# Fitting a nanobody to the surface of YusV

A surface that mixes hydrocarbon with charged groups poses a chemical problem: a binder must cover the nonpolar parts without leaving polar groups stripped of water and unpaired. Our site is such a surface, formed mostly by helices and loops of YusV, a putative siderophore transport system ATP-binding protein from Bacillota.

Target sequence: MINLESVTAGYGGNPVLRGLTLRFEKGGITGILGPNGCGKSTLLKVVSGLLKPTSGQVCLGGEPLLSYSPKELAKEVAVLPQSREIPAIPVEALVSHGRFPYLGFPRKLAPTDHSAVESAMERAGVLEHRHKLLSALSGGERQKVYLAMVLAQDTPIVLMDEPTTYLDINHQFELLRLVRELADSGKTVLVVMHDLAQALETCDRILLLDHGEAIAYGPAGEVADSRAIDRVFGVVSQRVEDLKGRGHYLFSEQA

Starting nanobody: QVQLQESGGGLVQPGSSLRLSCAASGFDFYDDYMAWVRQAPGKGPEWVSSIWDFTDRTWYATSVKGRFSISRDNPSKTLYLQMNSLRPEDSAVYYCARIALGLFEPPKEYRGQGTQVTVSS

Predicted starting complex, target first:
């Protein structure tokens, strides 16, 4: 459970989040939507401890975020960031870094850590690449390697910043299937998404941000039915059904 | 500030051996992922070898496996590359590299000034 109490945060004295009060439920996938610059990535940085709020408070499971050491926080929160450099590192080495929060002194991987790393690579579909350099992989494969590192870290909270951006559609479906599996295993997943239809199809709950404020928060269907997304984005949404009777959303320009 | 200083390069004949050293300072050497990268004239950088103590693993490019050996001495904060059976295609500037890994931020690579290895027939 993640609680924000009147959180204001930003850069260089310029607030991006503006007195945000929210209670994210434990479990499931919460999609974070909103126009560019509305505070989506800033919210993830605040929840992960990368950005200290100028006022207000963030709590994880009833404990103030600021009371966590970096190592303790890394056992609670894992982040899949939006952009990545491509260093000269083998896949297995990068995934192994996910175990760093659990190591004492001397810092050596235990048999359980080796198992967690191997299992993470297998689950993310990158085990066959374990000895390859990250630079030898496609962008979609590299994204799965970073996801494997997150799986190896094995935290109750997982934050993802636009995880499907720059992926072709088959890799997007593959990644989202893994995200669903994470949530189904009991983890709390917050994901920033640009694709409105994909978010409504994937997420259990939607947080809609605009100008640093929460415009709507709740079950994805209820947020969609309220038309808040249509108003914030200046679009028209339309529920349609596929051949199996499952609902989907189409988005078009306002007339 | 991160400082990496390579030494031990030179001009040698094919089949010779060389040992490169890299003196490191400005970071916790013990925990960091360390690598050797080389760059031949007119070519892009090529990863050679890596070591990371907490994984009990060393890694080698296929072009050098069995001929090169990476090691480190944590008390002296020194990374080594033992290069045996050198070939003309091993000629390059060899760089010591540190890959700073974070769980919330992208990895960052730091390199030294390099040391020239020339293997002439």
């Amino acid at each position: 459970m993640i609680n924000l109490e009147s959180v204001t945060a930003g850069y260089g004295g310029n607030p991006v989040l503006r007195g945000l009060t929210l209670r994210f439920e434990k479990g499931g996938i919460t999609g974070i939507l909103g126009p560019n610059g509305c505070g989506k990535s800033t919210l993830l940085k605040v929840v992960s401890g990368l950005l200290k709020p100028t006022s207000g408070q963030v709590c994880l499971g009833g404990e103030p975020l600021l009371s966590y050491s970096p190592k303790e926080l890394a056992k609670e929160v894992a982040v899949l960031p939006q952009s990545r450099e491509i260093p000269a590192i083998p896949v297995e080495a990068l995934v192994s870094h996910g175990r760093f929060p659990y190591l004492g002194f001397p810092r050596k991987l235990a048999p359980t850590d080796h198992s967690a790393v191997e299992s993470a690579m297998e689950r993310a579909g990158v085990l066959e690449h374990r000895h390859k350099l990250l630079s030898a992989l496609s962008g979609g494969e590299r994204q799965k390697v970073y996801l494997a590192m997150v799986l190896a870290q094995d935290t109750p909270i997982v934050l993802m910043d636009e995880p499907t951006t720059y992926l072709d559609i088959n890799h997007q479906f593959e990644l989202l299937r893994l995200v669903r599996e994470l949530a189904d295993s009991g983890k709390t997943v917050l994901v920033v998404m640009h694709d409105l239809a994909q978010a409504l199809e994937t997420c259990d709950r939607i947080l809609l941000l605009d100008h640093g404020e929460a415009i709507a928060y709740g079950p994805a269907g209820e947020v969609a039915d309220s038309r808040a997304i249509d108003r914030v984005f200046g679009v028209v949404s339309q529920r349609v059904e596929d051949l199996k009777g499952r609902g989907h959303y189409l988005f078009s320009e306002q007339a | 500030q991160v400082q990496l200083q390579e030494s031990g390069g030179g001009l040698v004949q094919p089949g010779s051996s060389l040992r490169l050293s890299c003196a490191a300072s400005g970071f916790d050497f013990y925990d960091d992922y360390m690598a050797w990268v080389r760059q031949a004239p007119g070519k892009g950088p090529e990863w050679v070898s890596s070591i990371w103590d907490f994984t009990d693993r060393t890694w080698y490019a296929t072009s050098v496996k069995g001929r090169f050996s990476i090691s480190r001495d944590n008390p002296s904060k020194t990374l080594y590359l033992q290069m045996n059976s050198l070939r003309p295609e091993d000629s390059a500037v060899y760089y010591c590299a540190r890959i700073a890994l974070g769980l919330f931020e992208p990895p960052k690579e730091y390199r030294g000034q390099g040391t020239q290895v020339t293997v002439s027939s």

Every structure and effect on binding here comes from computation, not experiment. Numbering runs sequentially along each chain rather than by an antibody scheme. All mutations are in the binder, and each mutant is compared with the parent sequence, the best design so far.

## 1. P107H

With P107H installed, the nanobody is predicted to be an inferior binder. This CDR3 proline lies against target P87 and Y146, whereas the histidine mutant cannot be placed reliably. A larger, polar ring may suit that spot poorly.

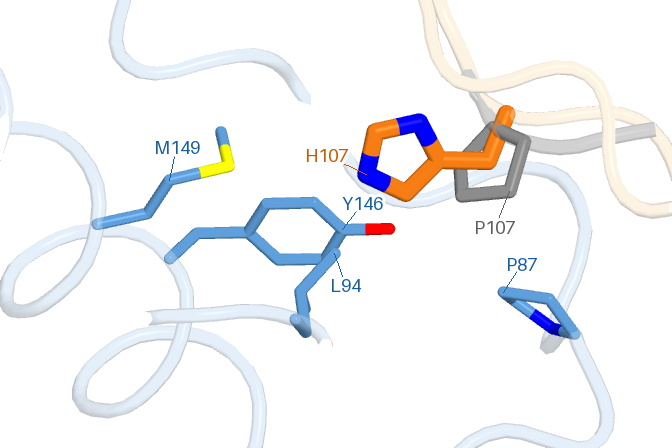
P107H near target P87, L94, Y146 and M149, with the old side chain gray, the new one orange and target residues blue. Here and below, any dashes link polar atoms that lie close in one sampled model; only those that persist from model to model count as bonds in the text.

## 2. P107L

The P107L form is predicted to grip the target far less tightly. Again, no trustworthy pose emerges. Hydrophobicity alone seems insufficient beside target P87 and Y146, so proline's compact shape or its restraint on the backbone may matter.

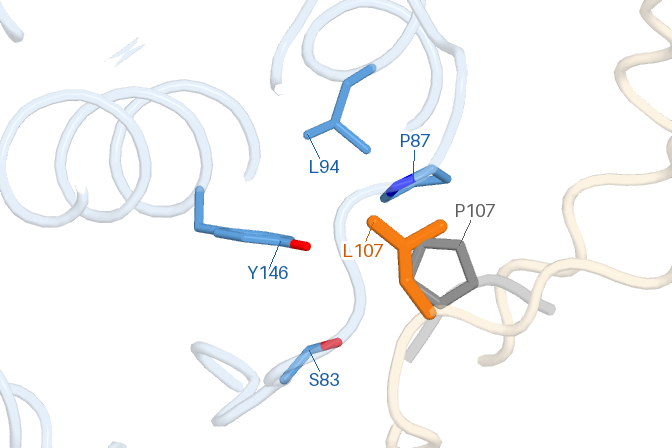
P107L beside target S83, P87, L94 and Y146.

## 3. Y33F

For the Y33F mutant, computed affinity holds steady. Removing the hydroxyl in CDR1 costs a hydrogen bond to the backbone of target A88, but the ring still covers I89, P90 and A93. That bond appears to contribute little, and the parent sequence stands.

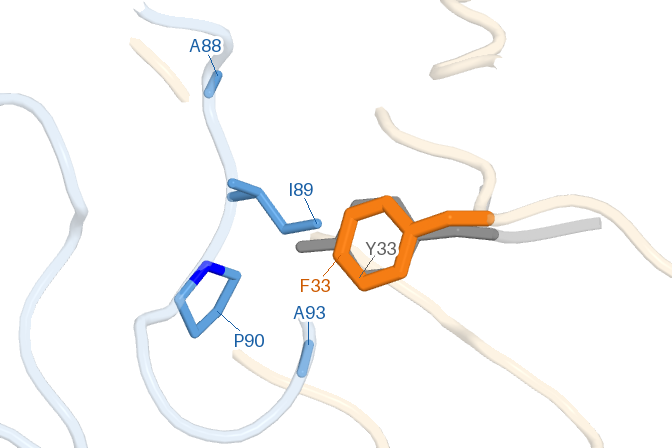
Y33F beside target A88, I89, P90 and A93.

## 4. T55V

Under T55V, predicted affinity goes up, giving a new parent sequence. This CDR2 position touches target L109 before and after, while binder D53 loses its backbone hydrogen bond to target K108. Replacing a hydroxyl with a methyl plausibly gives the leucine a more compatible neighbour of similar shape.

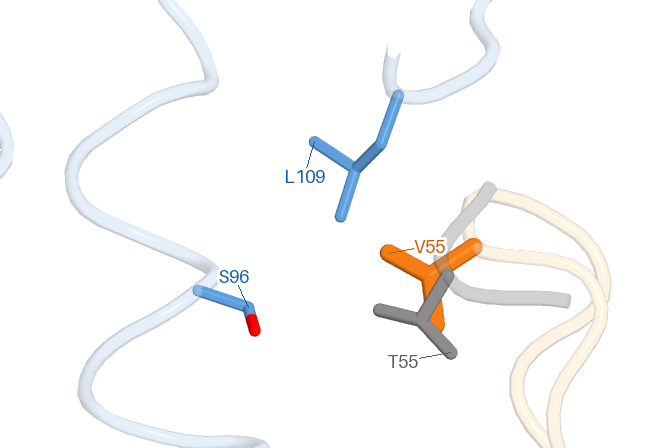
T55V beside target S96 and L109.

## 5. D31S+Y33R+L101I+P107S

With D31S+Y33R+L101I+P107S installed, we expect a far poorer binder. In the parent sequence, D31 pairs with target R107, Y33 and L101 meet target I89, and P107 rests on target P87 and Y146. The mutant's placement is too uncertain to assign new contacts. Losing the proline is a reasonable suspect, but its effect is not isolated.

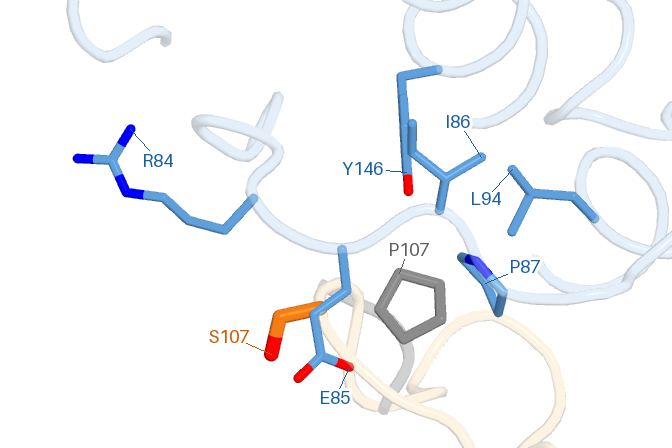
P107S, with the mutant laid onto the earlier design's pose, near target E85, P87, L94 and Y146.

## 6. F104I+P107G

The F104I+P107G form binds far less tightly in the model, with no dependable pose. Binder F104 had reached a hydrophobic patch of target L50, L73, A74, V77 and V79. Isoleucine offers less surface and glycine loosens the backbone, so either mutation could unsettle CDR3.

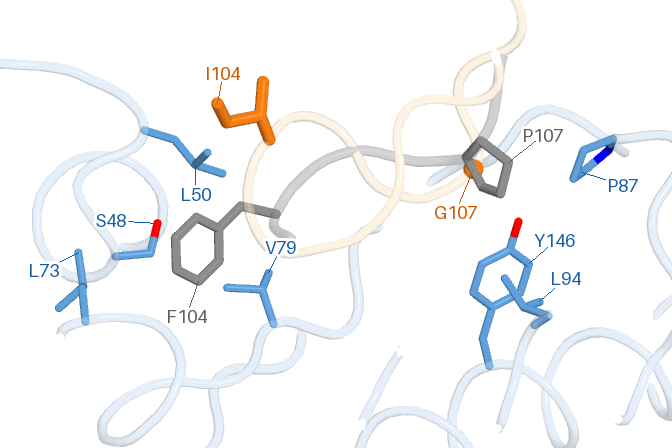
F104I+P107G near target L50, L73, V79, P87 and Y146.

## 7. Y33M

For Y33M, predicted affinity is essentially unchanged, and tyrosine stays. Methionine keeps contact with target I89 and P90 but gives up A93. A flexible nonpolar chain can apparently stand in for the aromatic ring.

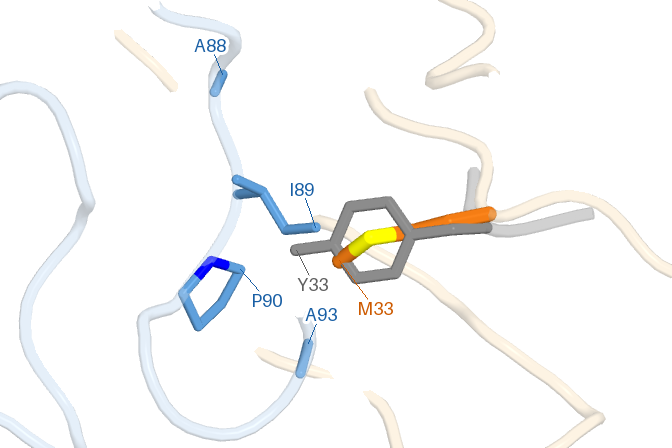
Y33M beside target A88, I89, P90 and A93.

## 8. W52Y

Under W52Y, computed affinity rises, and the mutation is kept. In CDR2, tryptophan leans against target A93 and H97, whereas tyrosine hydrogen-bonds to H97. Binder I99 also reaches target A88, while the salt bridge from D31 to target R107 disappears. The smaller ring and its hydroxyl may fit this helical surface better.

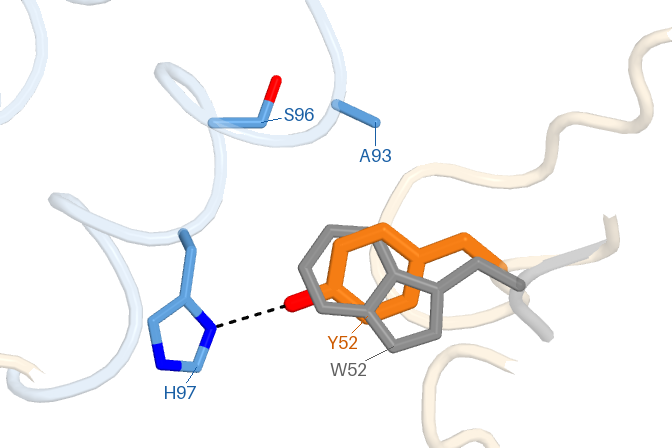
W52Y beside target A93, S96 and H97.

## 9. Y52S

With Y52S installed, the predicted binder is weaker. Serine loses the bond to target H97 and finds no lasting partner, probably because it is too short. Binder V55 and W59 also let go of target L109 and E92, respectively, although the D31 salt bridge returns.

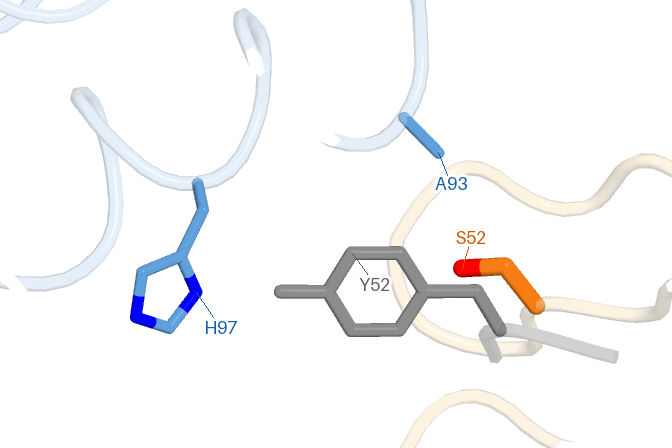
Y52S beside target A93 and H97.

## 10. F54I+R57K

The F54I+R57K form is modelled to hold the target more tightly and becomes the parent sequence. Isoleucine retains target F100, L103 and the backbone hydrogen bond with L109, while trading packing against R107 for L109. Lysine preserves arginine's salt bridge to target E92 and also lies against that residue. Elsewhere, binder D31 pairs with target R107 again. Slimmer side chains may seat CDR2 better, though neither mutation can be credited alone.

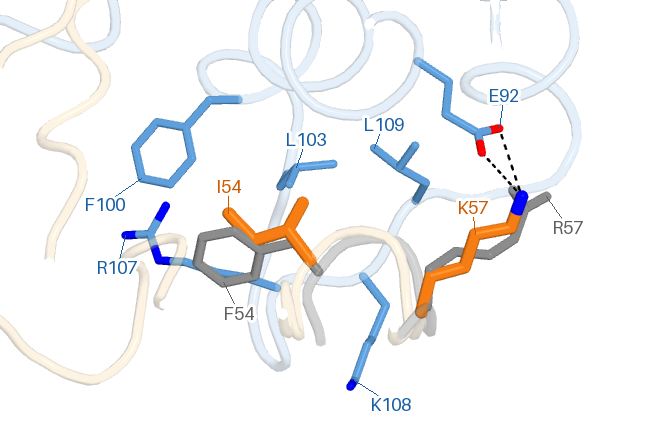
F54I+R57K near target E92, F100, L103, R107 and L109.

## 11. Y52W+I54L+L101I+L103P

For Y52W+I54L+L101I+L103P, predicted affinity declines. Binder positions 52 and 101 still touch target H97 but no longer hydrogen-bond to it, while L54 keeps much of isoleucine's footing. Binder residue 103, now proline, leaves target H97, P101 and Q153 for A74. The rearrangement around H97 may be costly, but the individual effects cannot be separated.

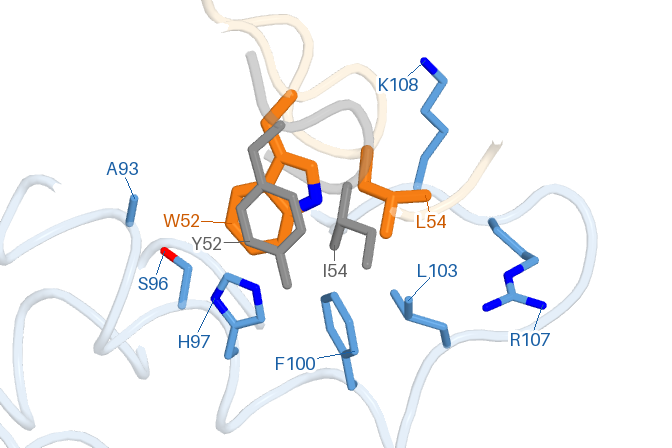
Y52W+I54L near target A93, S96, H97, F100, L103 and R107.

## 12. Y52H+V55G

Under Y52H+V55G, computed affinity drops sharply. Histidine gives up tyrosine's contacts with target A93 and H97 and only grazes R107. Glycine removes valine's already faint contact with target S96, L109 and H114, and binder Y33 and D53 lose hydrogen bonds. Shrinking both side chains may leave CDR2 poorly supported.

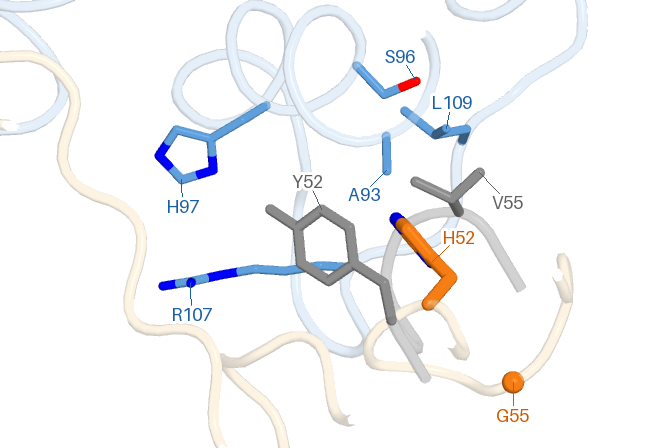
Y52H+V55G near target A93, S96, H97, R107 and L109.

## 13. Y33Q

With Y33Q installed, the nanobody is expected to bind less well. Tyrosine spans target A88, I89, P90 and A93 and bonds to the A88 backbone, while glutamine retains only I89. Since similarly sized methionine was tolerated earlier, the polar amide is a likely liability on this nonpolar patch.

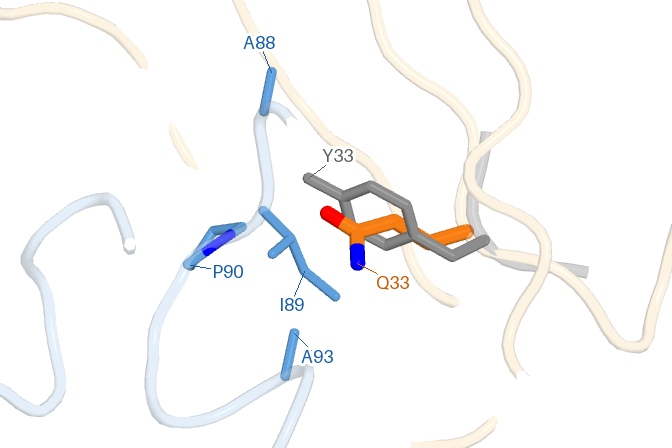
Y33Q beside target A88, I89, P90 and A93.

## 14. Y30E+Y33L+G102S+P106G

The Y30E+Y33L+G102S+P106G form has a tighter predicted grip, and all four mutations are carried forward. Binder position 30 has no stable contact either way, and 102 still only brushes target H97 and M149. L33 keeps just target I89, as glutamine did, but is nonpolar.

At binder position 106, proline's contacts with target P81 and S83 give way to a hydrogen bond between the glycine and target Q82 backbones. Binder K108 and E109 now engage target E85, while Y52 and L101 lose their hydrogen bonds to target H97. Glycine may let CDR3 settle along this loop, though no mutant tests it alone.

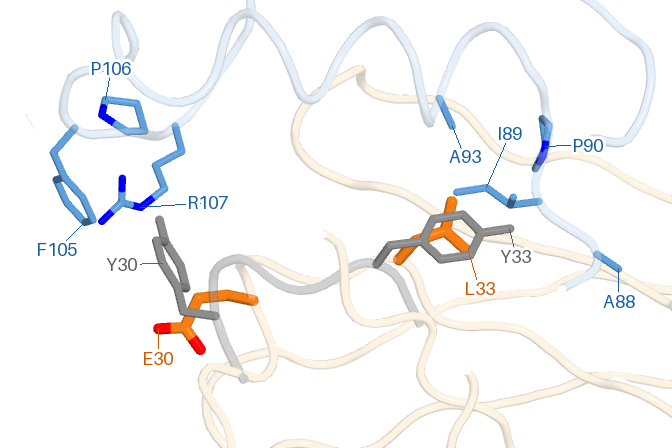
Y30E+Y33L near target A88, I89, P90, A93 and R107.

## 15. Y52L+W59F+F104Y+P107V

For Y52L+W59F+F104Y+P107V, modelled affinity falls steeply. Binder positions 52 and 104 keep their partners, although Y104 brings a hydroxyl to the greasy target L50 and V79. F59 retains target P90 but loses A93 and the hydrogen bond to E92. V107 keeps proline's contacts and adds a backbone bond to target S83, yet neighbouring G106 loses its bond to target Q82. Several of these changes could contribute.

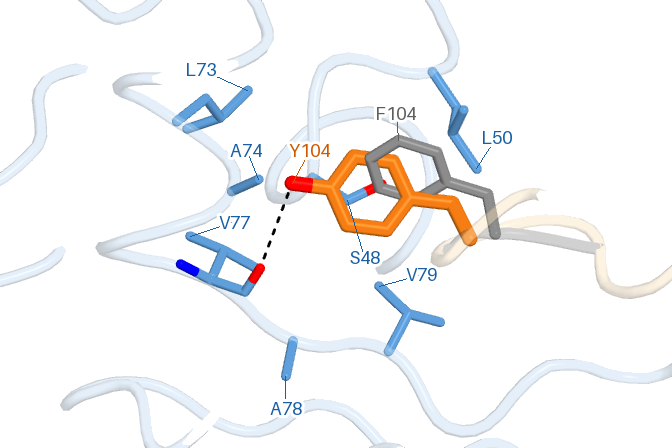
F104Y near target L50, L73, A74, V77 and V79.

## 16. A100E

Under A100E, predicted affinity stays level, and alanine remains. Neither side chain makes sustained contact with the target, which probably explains why this CDR3 position tolerates a charge.

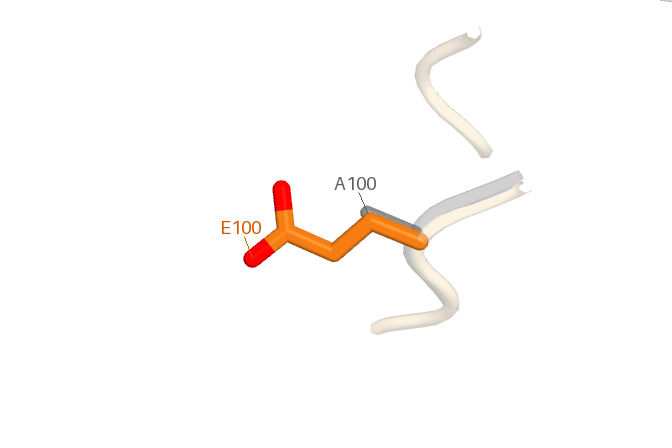
A100E, with no target residue close enough to be drawn.

## 17. I54E

With I54E installed, the model gives a roughly equivalent binder, and the parent sequence stands. The pose shifts: position 54 loses its packing against target F100, L103 and R107, and its backbone hydrogen bond moves from L109 to R107. Binder E30 also engages target R107, while Y52, D53 and V55 lose contacts. The new arrangement may compensate, so this does not show that glutamate suits the original hydrophobic spot.

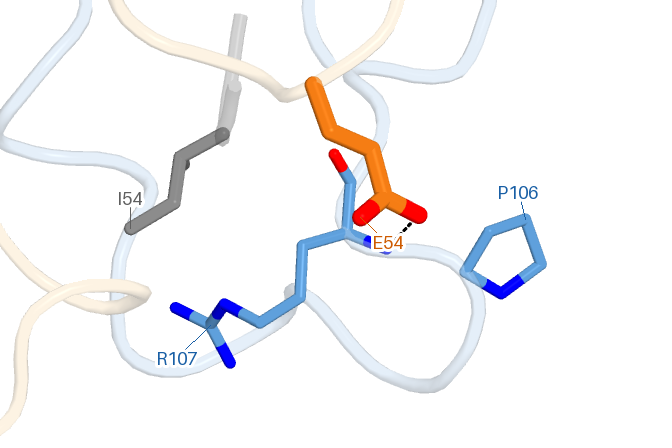
I54E, with the old binder laid onto the new pose, near target P106 and R107.

## The resulting design

The best design is mutant 14, which is predicted to bind far better than the starting nanobody. In all, it carries Y30E+Y33L+W52Y+F54I+T55V+R57K+G102S+P106G.

Final sequence: QVQLQESGGGLVQPGSSLRLSCAASGFDFEDDLMAWVRQAPGKGPEWVSSIYDIVDKTWYATSVKGRFSISRDNPSKTLYLQMNSLRPEDSAVYYCARIALSLFEGPKEYRGQGTQVTVSS

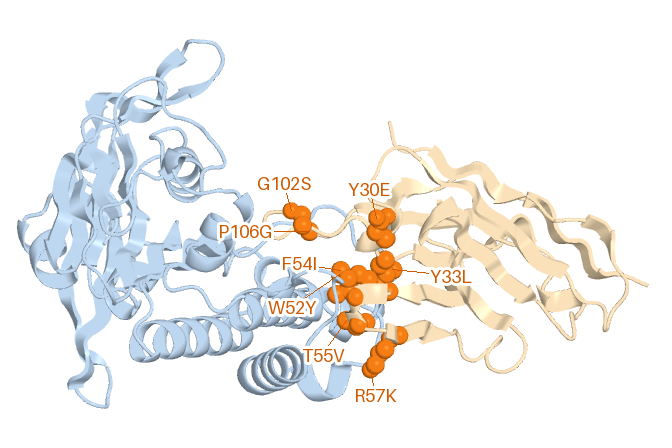
The whole final complex, with the target pale blue, the binder pale orange and side chains that differ from the start as orange spheres.

## What this target wants

In CDR3, the predictions favor proline at 107, against target P87 and Y146. Hydrophobic I99, L101, L103 and F104 cover the target around I89, H97 and V79, although their individual contributions are untested. Glycine at 106 accompanies a backbone bond to target Q82, with support only from a combined mutant.

In CDR2, they favor tyrosine at 52 beside target A93, even though the best design lacks its bond to H97, and valine at 55 against target L109. Isoleucine at 54 and lysine at 57 are favored as a pair, facing target F100 and E92, but position 54 also accepts glutamate in a shifted pose. Binder W59 adds a hydrogen bond to E92, and D31 and D56 complement target R107 and K108. In CDR1, position 33 appears to need nonpolar bulk against target I89, with or without a ring.

The predictions argue against a polar amide at binder position 33, a very short side chain at 52, and shrinking 52 and 55 together. Most consistently, they argue against replacing binder P107: every mutant that does so, alone or in combination, has weaker predicted binding.